# Mutational analysis of a nanobody designed against a DUF6894 family protein

The target was a DUF6894 family protein from Bradyrhizobium sp. LHD-71, and the sequence used may represent only one domain of it.

Target sequence: MPRYFFNVYNGTERHVDDVGEVLLGCREAWHEATISAGQSLRGLDGKLLLGSDWCMEVLDESGHKLYSLHVSATVHE

The site under study comprised a helical stretch from Glu28 to Ser40, neighboring strand residues such as Phe6 and Met56, and loops, notably the acidic segment running from His15 to Leu24. The binder was a nanobody of 125 residues, numbered sequentially along its chain, for which the model initially found no reliable binding position.

Starting nanobody sequence: QVQLVESGGGVVQPGRSLRLSCAASGSTSNLYRTGWYRQAPGKQRELVASIRISDGYTNYADSVKGRFTISRDNSKNTMYLQMNSLKPEDTAVYYCYAVGLPGVIVKDSSSSAYWGQGTQVTVSS

Predicted complex (target, then binder):
Amino acid sequence: MPRYFFNVYNGTERHVDDVGEVLLGCREAWHEATISAGQSLRGLDGKLLLGSDWCMEVLDESGHKLYSLHVSATVHE
Amino acid sequence: QVQLVESGGGVVQPGRSLRLSCAASGSTSNLYRTGWYRQAPGKQRELVASIRISDGYTNYADSVKGRFTISRDNSKNTMYLQMNSLKPEDTAVYYCYAVGLPGVIVKDSSSSAYWGQGTQVTVSS
């Protein structure tokens, strides 16, 4: 079964997934990304900097980026 | 930190069963997924089974589907692997692992996963 990696950039730090998860295929990897991203954003406990981008990248074993999930926060005056 | 302790390994004959346990302790609130990898001599560590903590979604390697069952007791932070119909090919060191939420484990400069010490499973006649 294929392995997928879930890297996160939170606007200040890059968190590299050096283990990955073995999942049935691309559809399962996208499902995993959406669930884990929601939980990861909640875990920031409001500390995401306004005006910054949060990004999760899903890669395959070859290092090819399959999906990007972006969350942007904008300050309006 | 999270500590993982495996138990239940041993030597059994083909066709028999074993049940592995993995007890998790420490800062377990940010754990997202847990499961089992195994490593036979001279081979790379391979996934056996995993379970997502939030909803119990399970995943199995093709080589163990229908024979192995992963389960978790949320109240005890303990995970189990029931291994039925064991084959000589299942001989390996079995490692419990746990992964935290992506991008949340910032204070720990280690890998994105926690690993147990391993427990030997040997299937031979």

All structures and binding outcomes described here were computed by a predictive model, and none was measured. Each candidate was made from, and compared with, the best design up to that point, termed the parent sequence.

## 1. p.Arg33Lys

The mutation p.Arg33Lys, in the nanobody's CDR1, left predicted binding essentially unchanged. Lysine preserved the positive charge, which may explain why it was tolerated, but neither version was placed reliably on the target. The parent sequence kept its arginine.

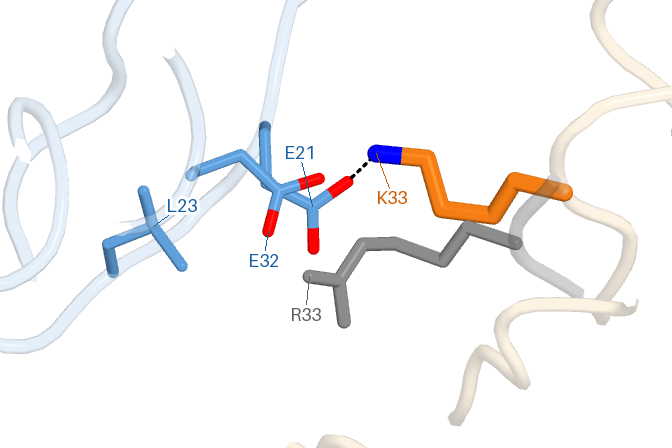
The p.Arg33Lys mutation near target Glu21, Leu23 and Glu32, with the old side chain in gray, the new one in orange and the target's residues in blue. Here and below, any dashes link polar atoms that lie close in one sampled model; a bond that most other predictions lack is treated as absent in the text.

## 2. p.Leu101Phe

In CDR3, p.Leu101Phe ranked lower than the parent sequence. It exchanged a flexible aliphatic side chain for a larger, flat ring. With the binding position uncertain before and after, no particular contact could be blamed, and leucine was retained.

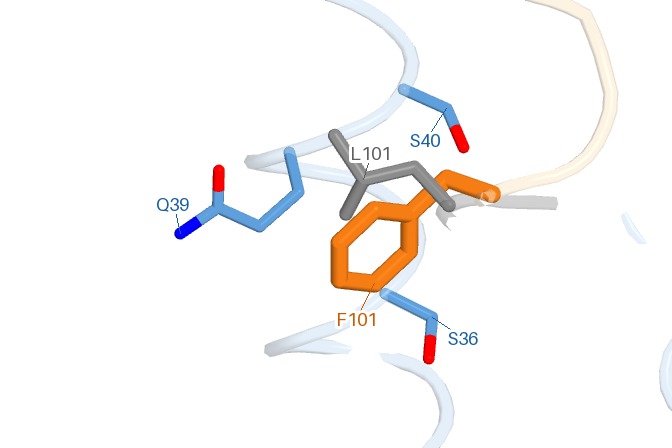
The p.Leu101Phe mutation with target Ser36, Gln39 and Ser40.

## 3. p.Gly103Ile

The CDR3 mutation p.Gly103Ile was predicted to impair binding and was discarded. Glycine permits backbone conformations that a β-branched residue resists, so the loop may have lost a useful shape, although there was no dependable complex in which to check this.

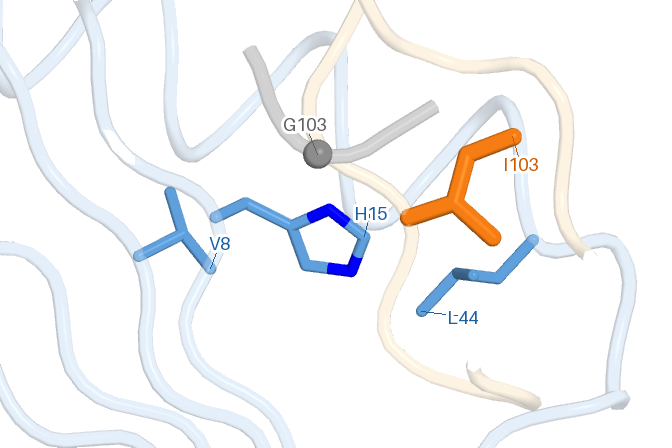
The p.Gly103Ile mutation beside target Val8, His15 and Leu44.

## 4. p.Leu101Trp

The candidate carrying p.Leu101Trp was less likely to bind, by the model, and was set aside. Its placement remained unresolved. Together with the phenylalanine result, this suggested that aromatic bulk was poorly suited to nanobody position 101.

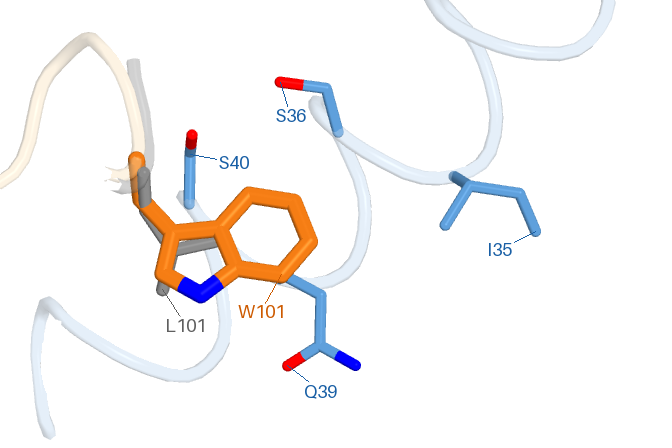
The p.Leu101Trp mutation with target Ile35, Ser36, Gln39 and Ser40.

## 5. p.Arg52Asn

The calculation disfavored p.Arg52Asn in CDR2, so arginine stayed. Asparagine is shorter and neutral, and removing a positive charge could plausibly weaken attraction to an acidic surface. Neither model was certain enough to identify a lost partner.

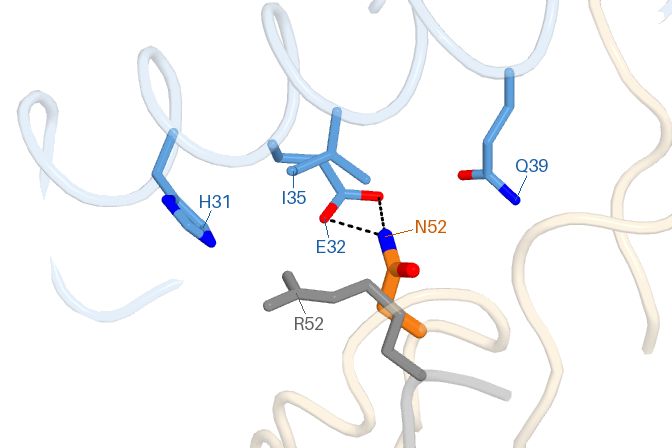
The p.Arg52Asn mutation near target His31, Glu32, Ile35 and Gln39.

## 6. p.Pro102Gln

Introducing p.Pro102Gln into CDR3 was expected to hurt binding. A compact ring that restrains the backbone gave way to a flexible polar chain, perhaps leaving the loop less ordered. No trustworthy contacts were available, and proline was kept.

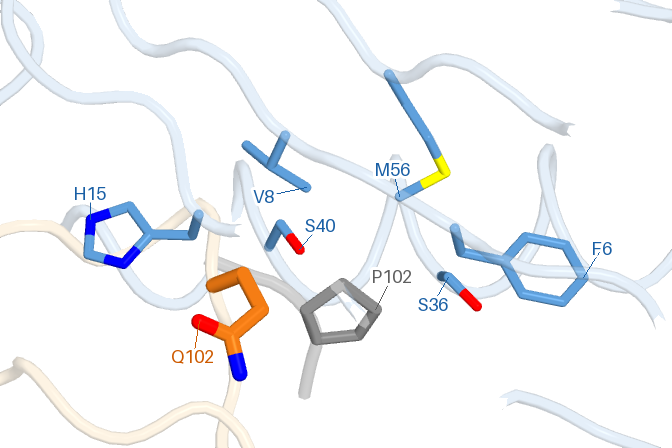
The p.Pro102Gln mutation among target Phe6, Val8, His15, Ser36, Ser40 and Met56.

## 7. p.Leu101Asp

With p.Leu101Asp, the candidate ranked lower and was dropped. The complex was again undefined, but size alone seemed an unlikely explanation, since aspartate is small. The position may have needed nonpolar character as well as a suitable shape.

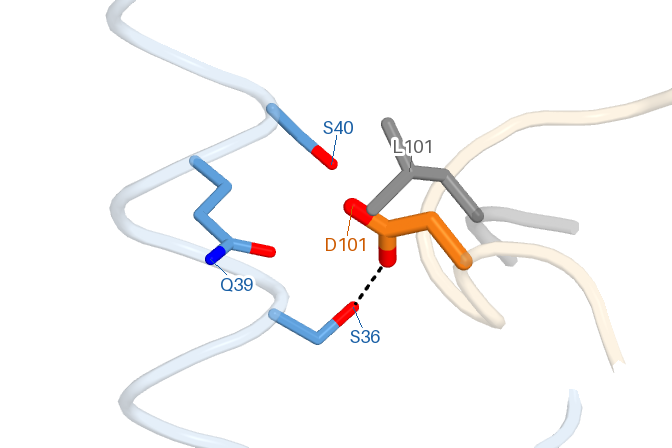
The p.Leu101Asp mutation alongside target Ser36, Gln39 and Ser40.

## 8. p.Ser112Tyr

Toward the end of CDR3, p.Ser112Tyr was disfavored by the calculation. Tyrosine retained a hydroxyl group but carried it on a large ring, which may have been hard to accommodate. The uncertain placement left this untested, and serine remained.

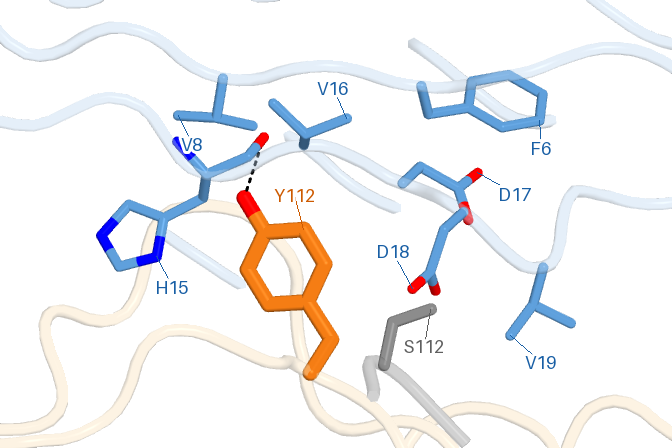
The p.Ser112Tyr mutation near target Phe6, Val8 and the loop from His15 to Val19.

## 9. p.Arg33Tyr

The model judged the p.Arg33Tyr candidate less likely to bind, and it was not pursued. There were no reliable contacts to compare. Because lysine had been tolerated here, the result hinted that a flexible, positively charged side chain suited nanobody position 33.

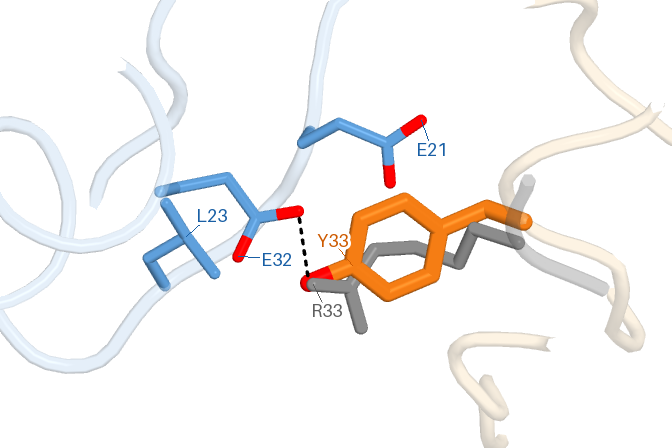
The p.Arg33Tyr mutation with target Glu21, Leu23 and Glu32.

## 10. p.Gly103Gln

The mutation p.Gly103Gln was predicted to impair binding, and glycine was retained. Although the nanobody still lacked a settled position, a polar and a nonpolar replacement had both ranked lower, pointing to limited space or a need for backbone freedom.

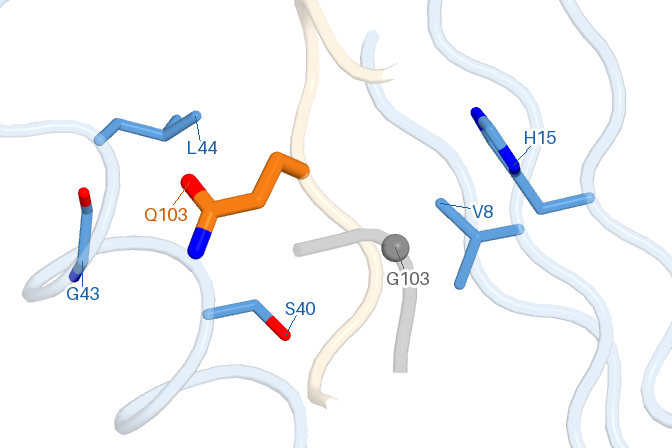
The p.Gly103Gln mutation near target Val8, His15, Ser40, Gly43 and Leu44.

## 11. p.Val106Tyr

The CDR3 mutation p.Val106Tyr ranked about level with the parent sequence and was not adopted. Indifference to so much added bulk would fit a peripheral position, though neither structure was reliable enough to establish that.

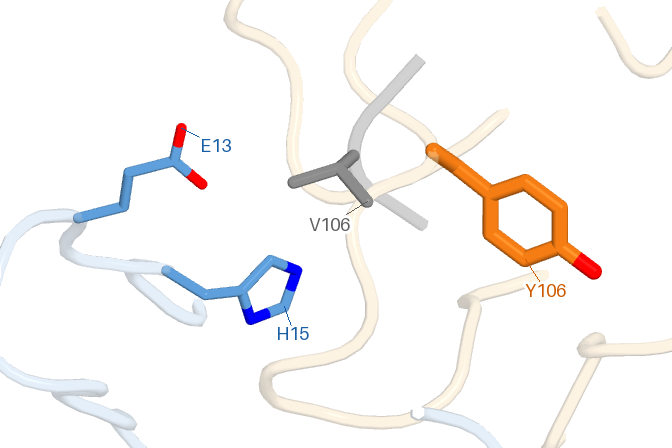
The p.Val106Tyr mutation beside target Glu13 and His15.

## 12. p.Tyr32Phe

In CDR1, p.Tyr32Phe was predicted to improve binding. Whereas the tyrosine version had no dependable placement, the model now settled on a complex, with the phenylalanine ring lying against target Glu32, Ile35, Ser36 and Gln39 along one face of the helix.

Only a hydroxyl group had been removed. A plausible inference was that it had been awkward to bury there, while the plain ring could rest on Ile35 and the carbon portions of the polar side chains. This candidate became the parent sequence.

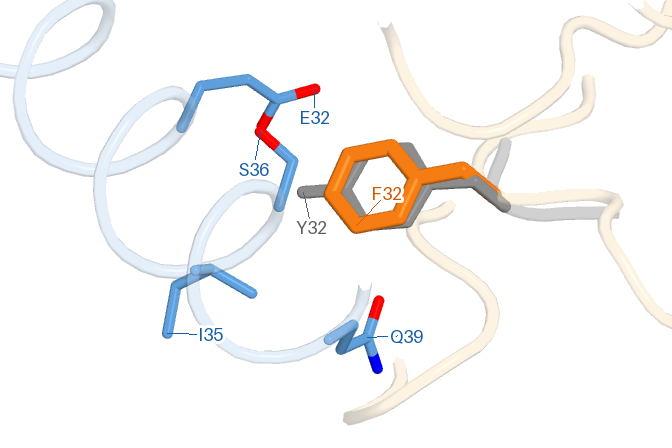
The p.Tyr32Phe mutation with target Glu32, Ile35, Ser36 and Gln39.

## 13. p.Leu101Ile

The CDR3 mutation p.Leu101Ile ranked higher than the parent sequence and was carried forward. Leucine had rested against target Ser36 and Gln39, whereas isoleucine met Gln39 and Ser40, slightly farther along the helix.

The two residues are isomers, so the gain probably came from shape, with branching nearer the backbone fitting the helix surface or steadying the loop. A preference for a moderately sized aliphatic residue would also account for the phenylalanine, tryptophan and aspartate results, although those were obtained before p.Tyr32Phe was introduced.

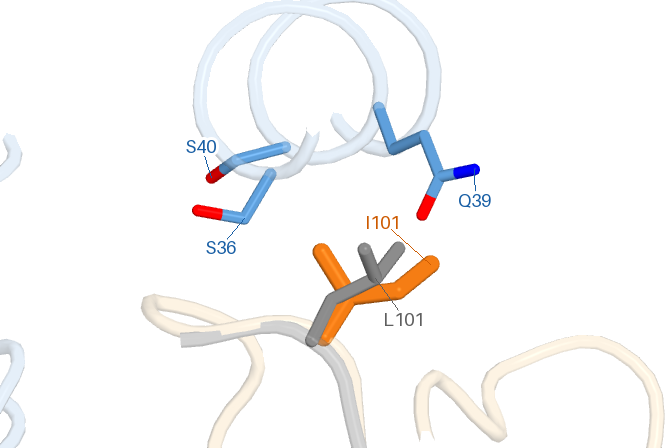
The p.Leu101Ile mutation against target Ser36, Gln39 and Ser40.

## 14. p.Asn59Leu

The calculation favored p.Asn59Leu in CDR2. Asparagine had formed a hydrogen bond to the backbone of target Val22; leucine gave this up and instead nestled against target Met1, Leu23 and Leu24. Elsewhere, nanobody Pro102 gained contact with target Phe6, while nanobody Ser112 lost its hydrogen bonds to the side chain and backbone of target Asp18.

Covering the hydrophobic patch appeared to outweigh the lost polar bonds, though the more distant adjustments may also have contributed. Leu59 was incorporated into the parent sequence.

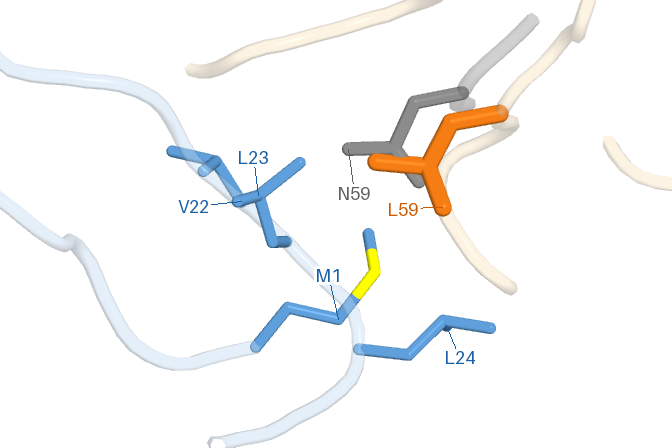
The p.Asn59Leu mutation with target Met1, Val22, Leu23 and Leu24.

## 15. p.Val99Arg, p.Ser111Leu and p.Ser112Asn

Three CDR3 mutations, p.Val99Arg, p.Ser111Leu and p.Ser112Asn, were made together, and the combination was expected to help binding. Valine at position 99 had only grazed target Glu21. Arginine formed salt bridges with target Asp17 and Glu21, lay against Gly20 and hydrogen-bonded to its backbone. Meanwhile, nanobody Arg33 lost its own salt bridge to Glu21.

At position 112, serine's faint contacts with target Asp17, Asp18 and Val19 were replaced by a hydrogen bond from asparagine to the backbone of Val16. Position 111 made no persistent target contact as either serine or leucine. A long cationic side chain was chemically well matched to this acidic loop, but no mutation was tested alone, so the gain could be assigned only to the set. All three entered the parent sequence.

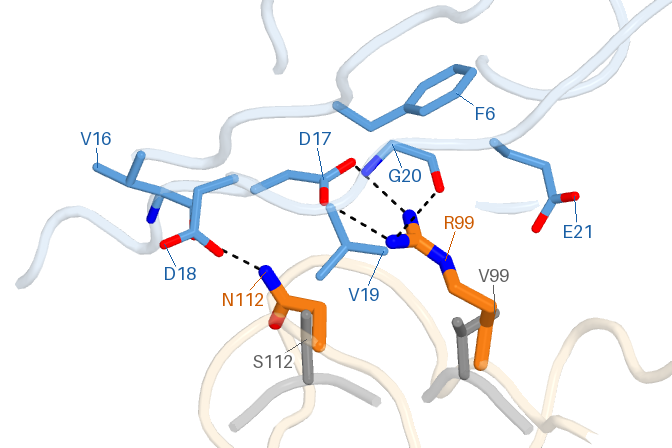
The p.Val99Arg and p.Ser112Asn mutations with target Phe6 and the loop from Val16 to Glu21.

## 16. p.Gly103Phe

The p.Gly103Phe candidate ranked lower than the parent sequence and was not kept. Glycine had lightly brushed target Val8, His15 and Ser40, whereas phenylalanine retained only a marginal contact with His15. Nanobody Leu111 newly leaned against His15, without offsetting the predicted loss.

The ring thus added bulk without finding a surface to cover. As with isoleucine and glutamine, the likeliest reading was that a side chain here disturbed the shape or close approach of CDR3.

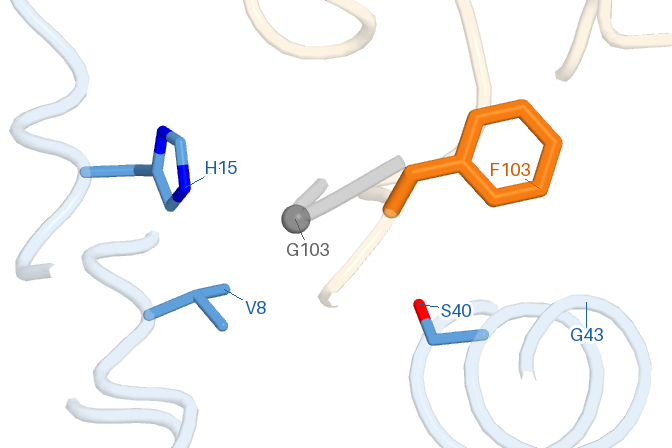
The p.Gly103Phe mutation near target Val8, His15, Ser40 and Gly43.

## The resulting design

The best design was candidate 15, which carried p.Tyr32Phe, p.Asn59Leu, p.Val99Arg, p.Leu101Ile, p.Ser111Leu and p.Ser112Asn. It ranked far higher than the starting nanobody, although its interface was predicted with only moderate confidence.

Final nanobody sequence: QVQLVESGGGVVQPGRSLRLSCAASGSTSNLFRTGWYRQAPGKQRELVASIRISDGYTLYADSVKGRFTISRDNSKNTMYLQMNSLKPEDTAVYYCYARGIPGVIVKDSSLNAYWGQGTQVTVSS

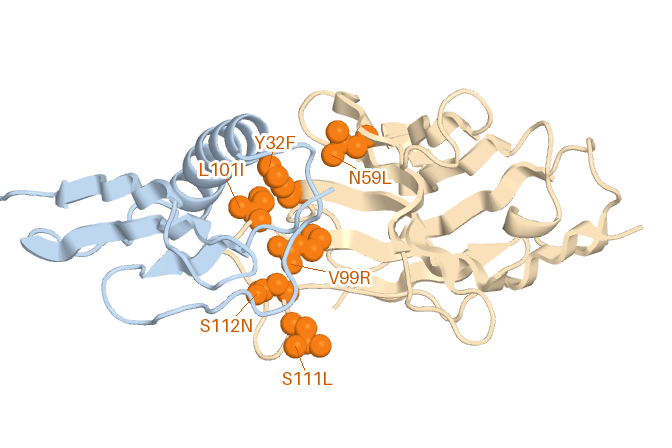
The whole final complex, with the target in pale blue, the nanobody in pale orange and the side chains that differ from the start as orange spheres.

## What the predictions favored

Along the target helix, the predictions favored closely fitting nonpolar side chains: phenylalanine at nanobody position 32, over Ile35 and its neighbors, and isoleucine at 101, against Gln39 and Ser40. Nanobody Pro102 contacted target Phe6, Ser36 and Met56 and made a backbone hydrogen bond to Ser40, which nanobody Val104 also touched. On the target's hydrophobic loop patch, leucine was favored at 59, covering Leu23 and Leu24, while framework Leu47 met target Val22.

The acidic residues were best matched by positive charge. Nanobody Arg33 and Arg52 both paired with target Glu32, and Arg99 with Asp17 and Glu21. Further hydrogen bonds joined nanobody Tyr37 to target Arg3, Tyr97 to Glu21, and Asn112 to the Val16 backbone. Support for Arg99 and Asn112 came only from a combined change, and the two tyrosines were never varied.

The calculations argued against tyrosine at nanobody positions 32 and 112, aromatic or acidic residues at 101, neutral replacements for Arg33 or Arg52, glutamine in place of Pro102, and every side chain tried in place of Gly103, though many of these comparisons lacked a reliable complex. Overall, they favored a binder with snug nonpolar contacts on the helix and the leucine patch, basic residues facing the carboxylates, and an intact proline–glycine pair in CDR3.